# Side-chain changes in an antibody Fv designed against a PTS system IIB component

The target is the PTS system IIB component, L-Asc family, from the Terrabacteria group.

Target sequence: MLKILMVCGAGLGSSFACQMSVESVLKELNVSAILDHADISSVGGSNADIIISAKNFEPQVKRYNTDATVIFLNGLVDKREIKEKLIPVLKEKGEL

Starting Fv, numbered sequentially along each chain: VH: QVQLQESGPGLVKPSETLSLTCTVSGFSVEDQIWHWVRQAPGKGLEWLGVIFDPEHAIYNTPFTSRLTISVDTSKNQFSLKLSSVTAADTAVYYCAREDDDYFDHWGQGTLVTVSS VL: EIVLTQSPDFQSVTPKEKVTITCRASQSVGTNLHWYQQKPDQSPKLLIKHATTLDSGIPSRFSGSGSGTDFTLTINSLEAEDAATYYCQQTRDFPYTFGQGTKLEIK

The predicted pose of the binder on its target:
Amino acid sequence: MLKILMVCGAGLGSSFACQMSVESVLKELNVSAILDHADISSVGGSNADIIISAKNFEPQVKRYNTDATVIFLNGLVDKREIKEKLIPVLKEKGEL
Amino acid sequence: QVQLQESGPGLVKPSETLSLTCTVSGFSVEDQIWHWVRQAPGKGLEWLGVIFDPEHAIYNTPFTSRLTISVDTSKNQFSLKLSSVTAADTAVYYCAREDDDYFDHWGQGTLVTVSS
Amino acid sequence: EIVLTQSPDFQSVTPKEKVTITCRASQSVGTNLHWYQQKPDQSPKLLIKHATTLDSGIPSRFSGSGSGTDFTLTINSLEAEDAATYYCQQTRDFPYTFGQGTKLEIK
Repeated sequence: MLKILMVCGAGLGSSFACQMSVESVLKELNVSAILDHADISSVGGSNADIIISAKNFEPQVKRYNTDATVIFLNGLVDKREIKEKLIPVLKEKGEL
Repeated sequence: QVQLQESGPGLVKPSETLSLTCTVSGFSVEDQIWHWVRQAPGKGLEWLGVIFDPEHAIYNTPFTSRLTISVDTSKNQFSLKLSSVTAADTAVYYCAREDDDYFDHWGQGTLVTVSS
Repeated sequence: EIVLTQSPDFQSVTPKEKVTITCRASQSVGTNLHWYQQKPDQSPKLLIKHATTLDSGIPSRFSGSGSGTDFTLTINSLEAEDAATYYCQQTRDFPYTFGQGTKLEIK
């Protein structure tokens, strides 16, 4: 089962809000995944398959070495954007 | 540009429901994180709650039994209802947008007085 | 809930002086600490985001520092229009909270 980590903002509150939006999209797509949220500092120690981050943190996220597929969002709670960016990654990983 | 404007009755009787609307322009209400904050006369800012989609709202602990925040996408608005009000609920009420964990836009505020 | 305590509550200051306002959090908020200015009868205005980053259009005499639990807003060479109440805000965890405010007056 895929692991998805939300580091969508610097704070746990906005990463949690993003996680709830991602959860809604996954439910719509009938895909199961393990969801968690954390500070951006958790990127380097993560074993996630997918990392979702706010676009404005791209430089900070890219400083970490990670094997995860990284998705950057312009809208943290924009379900349309989340769906559009998540579908290709889910297909590539064999979940769709 | 994003603009926020609060509206609603300025006078509410005790025990009744305070109802306010924030009209959003420049952005769709659906794709953003929206907050309500209030400020009693001469006092500090008090966070009331947030809504980030029609099914997900979080309220500050003292208000969980009385507060409802909702979104009306057809009117591009979000709203606040606070039931069973008392004089302690007299305040200026602000709506605000969160971007990147801070509030980048605030409405002008509307004074609501709870009085007989 | 994370309590933010500002100091001082009130300060009367002379133009061109340096002003320092502190905000102490009851537990670490990392850098999720923001500063707002509120002038009389106006809504709050963002000054500094993420502890140290000046918002667009804010004069360079404003600066912020700190991380974790101890934060400082500094106004280098105060100007008359800086008379206002200043609030810190944490957005690390819900409920979001504000400091009690610091009122600056020009004297």

Nothing here has been assayed: all structures and effects on binding are a model's predictions.

## Candidate 1: VH Asp53 to Leu

VH Asp53 to Leu underperforms the starting design in silico. Asp53, in CDR-H2, forms a salt bridge with target Lys79. Leucine cannot pair with that charge, which may be why no reliable complex is predicted.

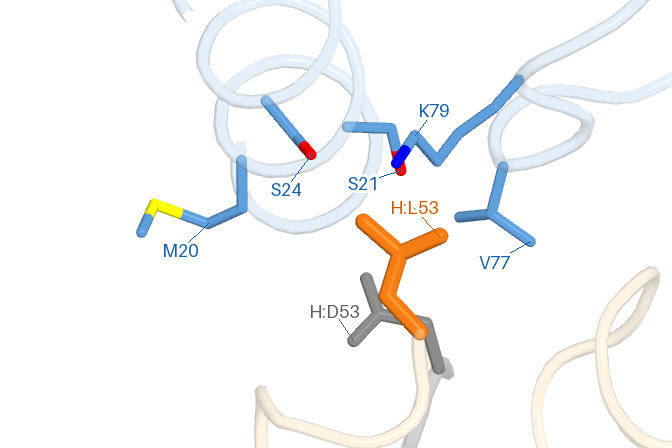
VH Asp53 to Leu, with the old side chain in gray, the new one in orange and target residues, including Met20, Val77 and Lys79, in blue. The close-ups each come from a single predicted structure, whose polar contacts are dashed; the description keeps to bonds found in a majority of the models.

## Candidate 2: VH Asp101 to Asn and VL Asp93 to Met

With VH Asp101 to Asn and VL Asp93 to Met, the design is far inferior by the score. In CDR-H3, Asp101 hydrogen-bonds to target Ser14 and the backbone of target Ala10 and Gly11, whereas VL Asp93 only grazes target Leu12. The candidate cannot be placed with confidence. A carboxylate probably suits these donors better than a neutral amide, but neither change is tested alone.

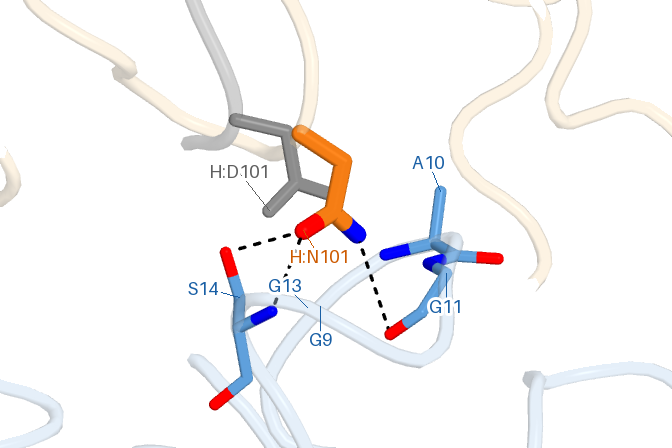
VH Asp101 to Asn beside target Ala10, Gly11 and Ser14.

## Candidate 3: VL Phe94 to Gln

Changing VL Phe94 to Gln gives an inferior design by the score. This CDR-L3 ring lies against target Gly13, where the absence of a side chain lets a flat group approach the helix. Flexible, polar glutamine is presumably a poor substitute, and the binding mode becomes uncertain.

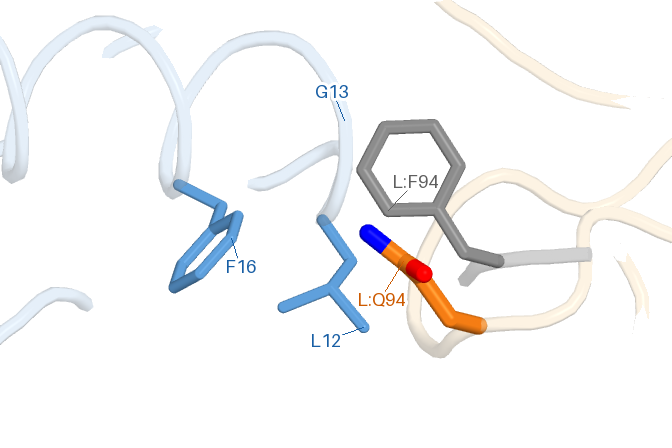
VL Phe94 to Gln near target Leu12, Gly13 and Phe16.

## Candidate 4: VH Phe52 to Leu

VH Phe52 to Leu underperforms in silico. Phe52, in CDR-H2, rests on target helix residues Ala17 and Met20. Leucine yields no dependable placement, suggesting that hydrophobicity without a broad ring is insufficient.

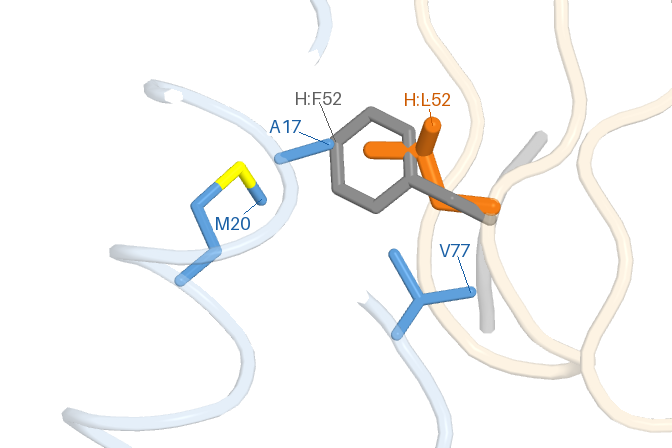
VH Phe52 to Leu with target Ala17, Met20 and Val77.

## Candidate 5: VH Glu98 to Arg and VL Arg92 to His

Together, VH Glu98 to Arg and VL Arg92 to His underperform heavily in silico. Glu98, in CDR-H3, brushes target Ser14, and Arg92, in CDR-L3, shares a main-chain hydrogen bond with target Leu12. The new contacts are too uncertain to interpret. Reversing a charge near the target segment held by VH Asp101 could be harmful, although either change may be responsible.

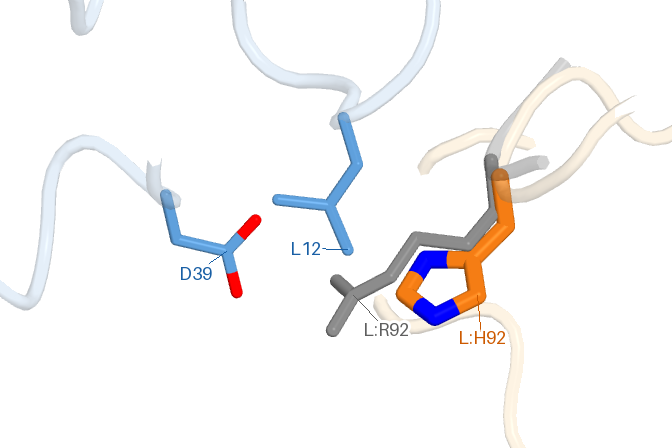
VL Arg92 to His, overlaid on the earlier design's pose, near target Leu12 and Asp39.

## Candidate 6: VH Phe52 to Trp

VH Phe52 to Trp outperforms the starting design in silico and becomes the running best. Tryptophan keeps the packing against target Ala17 and Met20 and extends it to target Phe16 and Val77. The larger indole appears to span a nonpolar patch running from the helix to a neighboring loop.

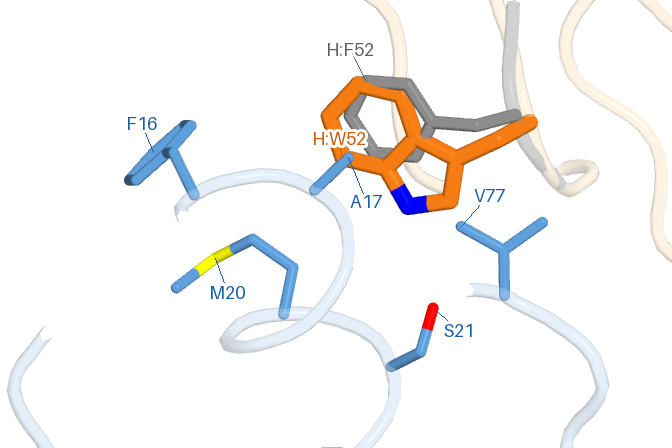
VH Phe52 to Trp among target Phe16, Ala17, Met20 and Val77.

## Candidate 7: VH His56 to Asn and VL Tyr96 to Gln

The pairing of VH His56 to Asn with VL Tyr96 to Gln is inferior by the score to the running best. Asn56 only skims target Met20, which histidine packs against. Gln96 retains tyrosine's faint contact with target Gly13 but not with Ser14. VH Asp101 gains a hydrogen bond to the target Ser14 backbone, apparently too little to offset the missing rings.

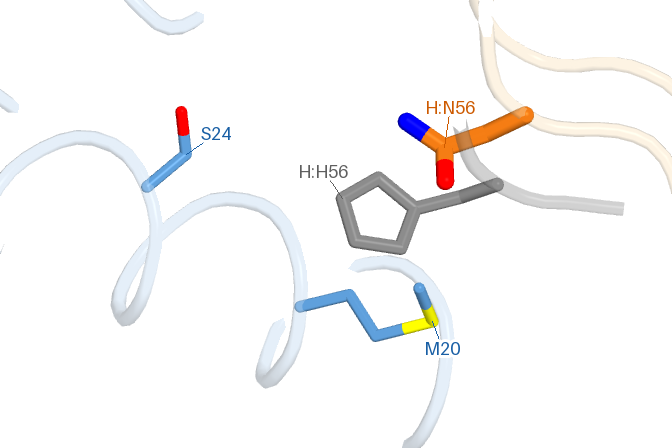
VH His56 to Asn beside target Met20 and Ser24.

## Candidate 8: VH Asp53 to Gln and VL Asn32 to Tyr

Combining VH Asp53 to Gln and VL Asn32 to Tyr leaves the design far inferior by the score. In the running best, Asp53 lies against target Lys79 in a salt bridge, while Asn32, in CDR-L1, contacts target Ala10 and hydrogen-bonds to its backbone. No convincing complex emerges afterward. Lost charge pairing, crowding by tyrosine, or both could account for this.

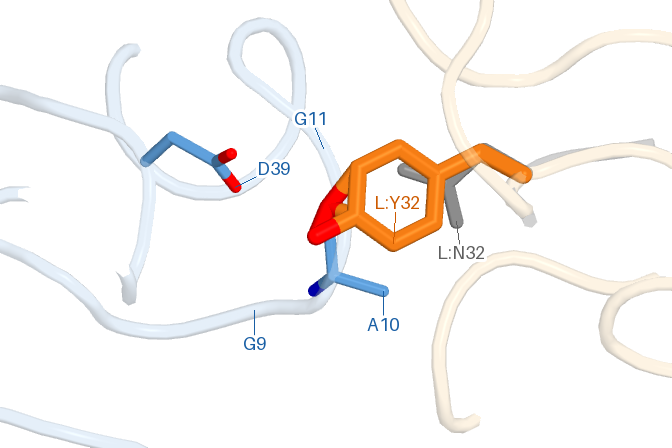
VL Asn32 to Tyr near target Gly9, Ala10, Gly11 and Asp39.

## Candidate 9: VL Asp93 to Tyr

VL Asp93 to Tyr underperforms by a wide margin in silico. Aspartate lightly touches target Leu12 and Gly13, whereas tyrosine packs against Leu12. Meanwhile, VH Asp101 settles against target Ala10 but loses its hydrogen bond to target Ser14. Added packing thus seems to come at the expense of a more valuable polar contact.

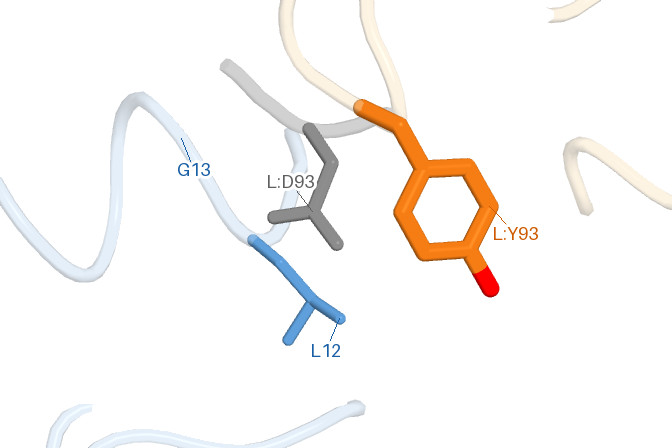
VL Asp93 to Tyr next to target Leu12 and Gly13.

## Candidate 10: VL Arg92 to Tyr

VL Arg92 to Tyr is superior by the score and is carried forward. In the preceding design, arginine packs against target Leu12, bonds through its main chain to target Leu12 and Gly13, and forms a salt bridge with target Asp39. Tyrosine exchanges the salt bridge for a hydrogen bond, preserves the rest and also covers target Gly11. Its rigid ring plausibly fits this glycine-rich stretch better while still offering the aspartate a donor.

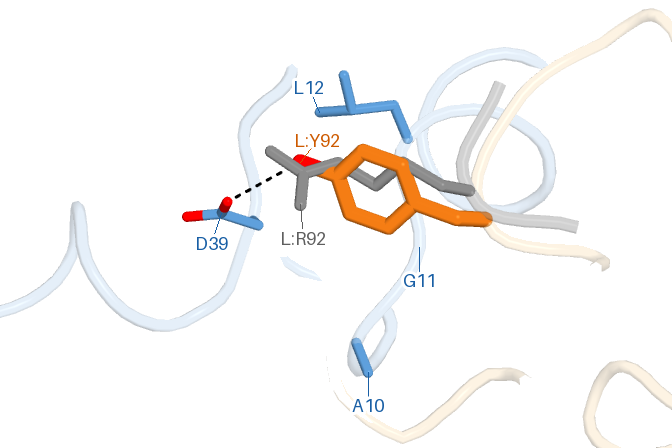
VL Arg92 to Tyr with target Gly11, Leu12 and Asp39.

## Candidate 11: VH Ile33 to Leu

VH Ile33 to Leu is roughly level with the running best in silico and is not retained. Either isomer at this CDR-H1 position rests on target Val77, so the branching seems unimportant.

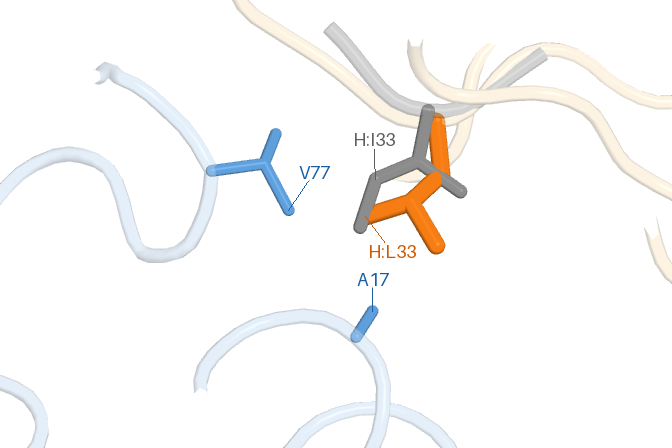
VH Ile33 to Leu near target Ala17 and Val77.

## Candidate 12: VL Thr91 to Tyr

By the score, VL Thr91 to Tyr is inferior. Neither residue at this CDR-L3 position consistently reaches the target, yet VH Trp52 loses its packing with target Phe16. The added bulk may disturb the loops indirectly, but the contacts do not establish a cause.

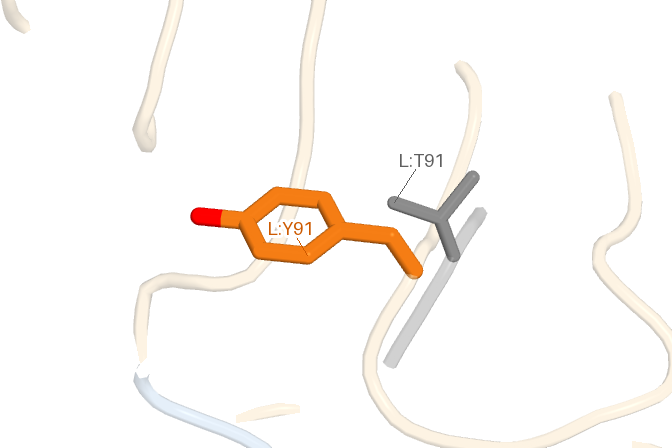
VL Thr91 to Tyr, with no target residue near enough to show.

## Candidate 13: VH Trp52 to Tyr

VH Trp52 to Tyr greatly underperforms in silico. Tyrosine still meets target Phe16, Ala17 and Met20 but no longer packs against target Val77. Alongside the phenylalanine and leucine results, this suggests that the position needs a surface broad enough to cover helix and loop together.

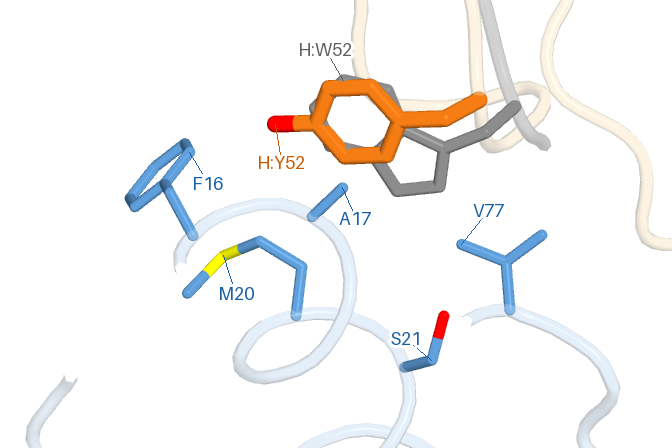
VH Trp52 to Tyr among target Phe16, Ala17, Met20 and Val77.

## Candidate 14: VH Asp31 to Gly and VL Asn32 to Val

The candidate carrying VH Asp31 to Gly and VL Asn32 to Val outperforms the running best in silico, and both changes are kept. Asp31, in CDR-H1, presses against the similarly charged target Asp78, whereas glycine makes only glancing contact with target Val77 and Asp78. Val32 packs against target Ala10 as asparagine does. Relief of repulsion and a nonpolar partner for alanine may each help, but their contributions are not separated.

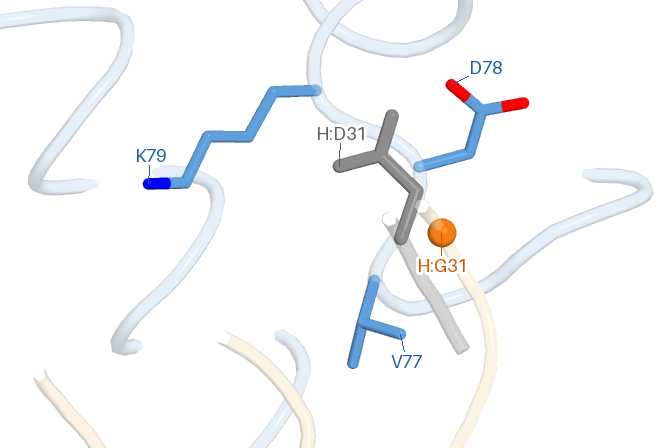
VH Asp31 to Gly beside target Val77, Asp78 and Lys79.

## Candidate 15: VL His50 to Asp and VL Tyr96 to Leu

VL His50 to Asp plus VL Tyr96 to Leu is far inferior by the score. His50, in CDR-L2, grazes target Ala10, and Tyr96 grazes target Gly13 and Ser14; neither replacement maintains contact. VL Tyr92 also loses its packing against target Gly11 and Leu12 and its main-chain bond to Gly13. Target Gly11 gains a backbone hydrogen bond with VH Asp101 and packing with VL Val32, without rescuing the result. One or both original residues may help position CDR-L3.

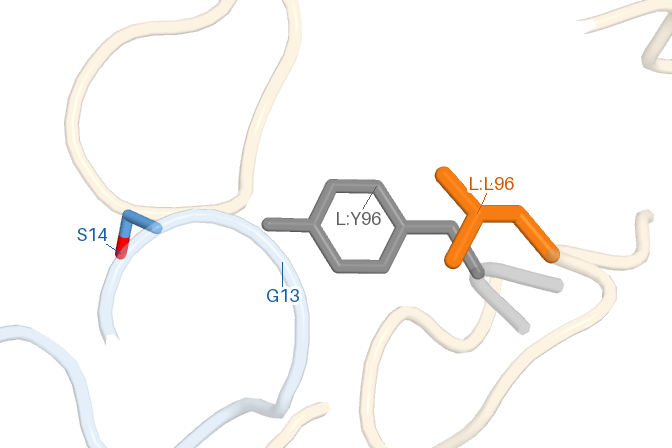
VL Tyr96 to Leu near target Gly13 and Ser14.

## Candidate 16: VH Ile33 to Leu

On the updated running best, VH Ile33 to Leu is about equal by the score, and isoleucine stays. Packing with target Val77 persists, while VH Trp52 loses its packing with target Phe16. That particular contact therefore appears dispensable.

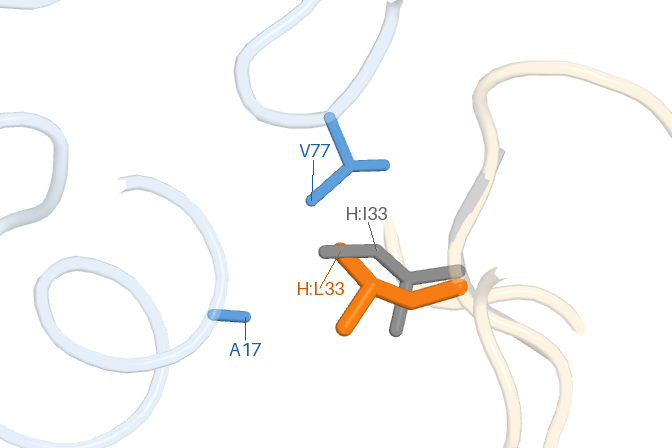
VH Ile33 to Leu with target Ala17 and Val77.

## Candidate 17: VH Trp52 to Met and VL Tyr92 to Gln

With VH Trp52 to Met and VL Tyr92 to Gln, the design underperforms severely in silico. Methionine retains target Ala17, Met20 and Val77 but loses Phe16. Glutamine keeps the main-chain bonds but gives up the packing against target Gly11 and Leu12 and the hydrogen bond to target Asp39. Flexible chains seem to replace these rings poorly, though the loss cannot be assigned to either change.

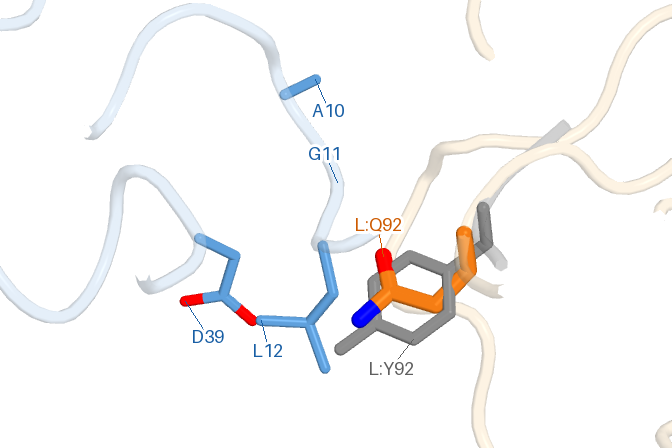
VL Tyr92 to Gln beside target Gly11, Leu12 and Asp39.

## Candidate 18: VH Ile58 to Val

VH Ile58 to Val makes little difference in silico and is not adopted. Isoleucine, in CDR-H2, leans on target Phe16, while the shorter valine makes no lasting contact. This packing probably contributes little.

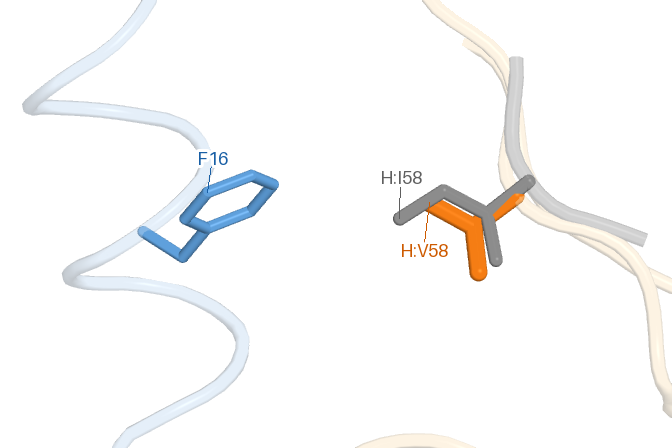
VH Ile58 to Val next to target Phe16.

## Final design

The overall best is candidate 14, which carries VH Asp31 to Gly, VH Phe52 to Trp, VL Asn32 to Val and VL Arg92 to Tyr. It far outperforms the starting design in silico, and its interface is predicted with confidence.

Final sequence: VH: QVQLQESGPGLVKPSETLSLTCTVSGFSVEGQIWHWVRQAPGKGLEWLGVIWDPEHAIYNTPFTSRLTISVDTSKNQFSLKLSSVTAADTAVYYCAREDDDYFDHWGQGTLVTVSS VL: EIVLTQSPDFQSVTPKEKVTITCRASQSVGTVLHWYQQKPDQSPKLLIKHATTLDSGIPSRFSGSGSGTDFTLTINSLEAEDAATYYCQQTYDFPYTFGQGTKLEIK

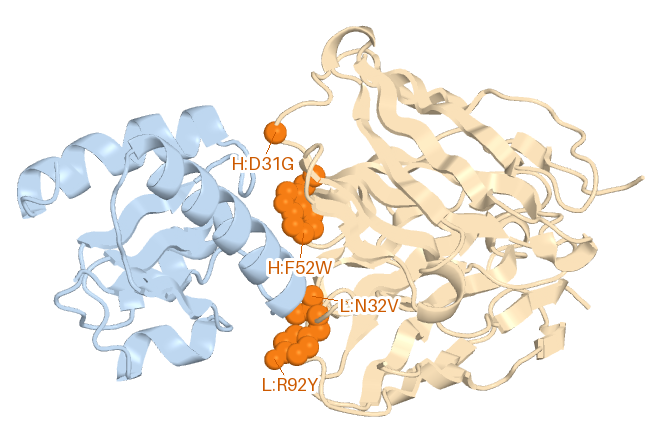
The final complex, with the target in pale blue, the binder in pale orange and side chains that differ from the start as orange spheres.

## What the predictions favor

The predictions favor broad aromatic side chains at the main packing sites. Tryptophan at VH 52 spans target Ala17, Met20 and Val77. Tyrosine at VL 92 covers target Gly11 and Leu12 while bonding to target Asp39, and phenylalanine at VL 94 lies over target Gly13.

They also favor aspartate at VH 53, opposite target Lys79, and probably at VH 101, which engages target Ser14 and the Ala10 backbone. Glycine at VH 31 and valine at VL 32 are preferred as a pair. VH 33 accepts isoleucine or leucine, and VH 58 isoleucine or valine.

The predictions argue against smaller residues at VH 52, tyrosine at VL 91 or VL 93 and, less certainly, an acid facing target Asp78. Paired changes also suggest caution in replacing VH His56, VH Glu98, VL His50 or VL Tyr96, since even residues with little direct contact may support those that carry the interface.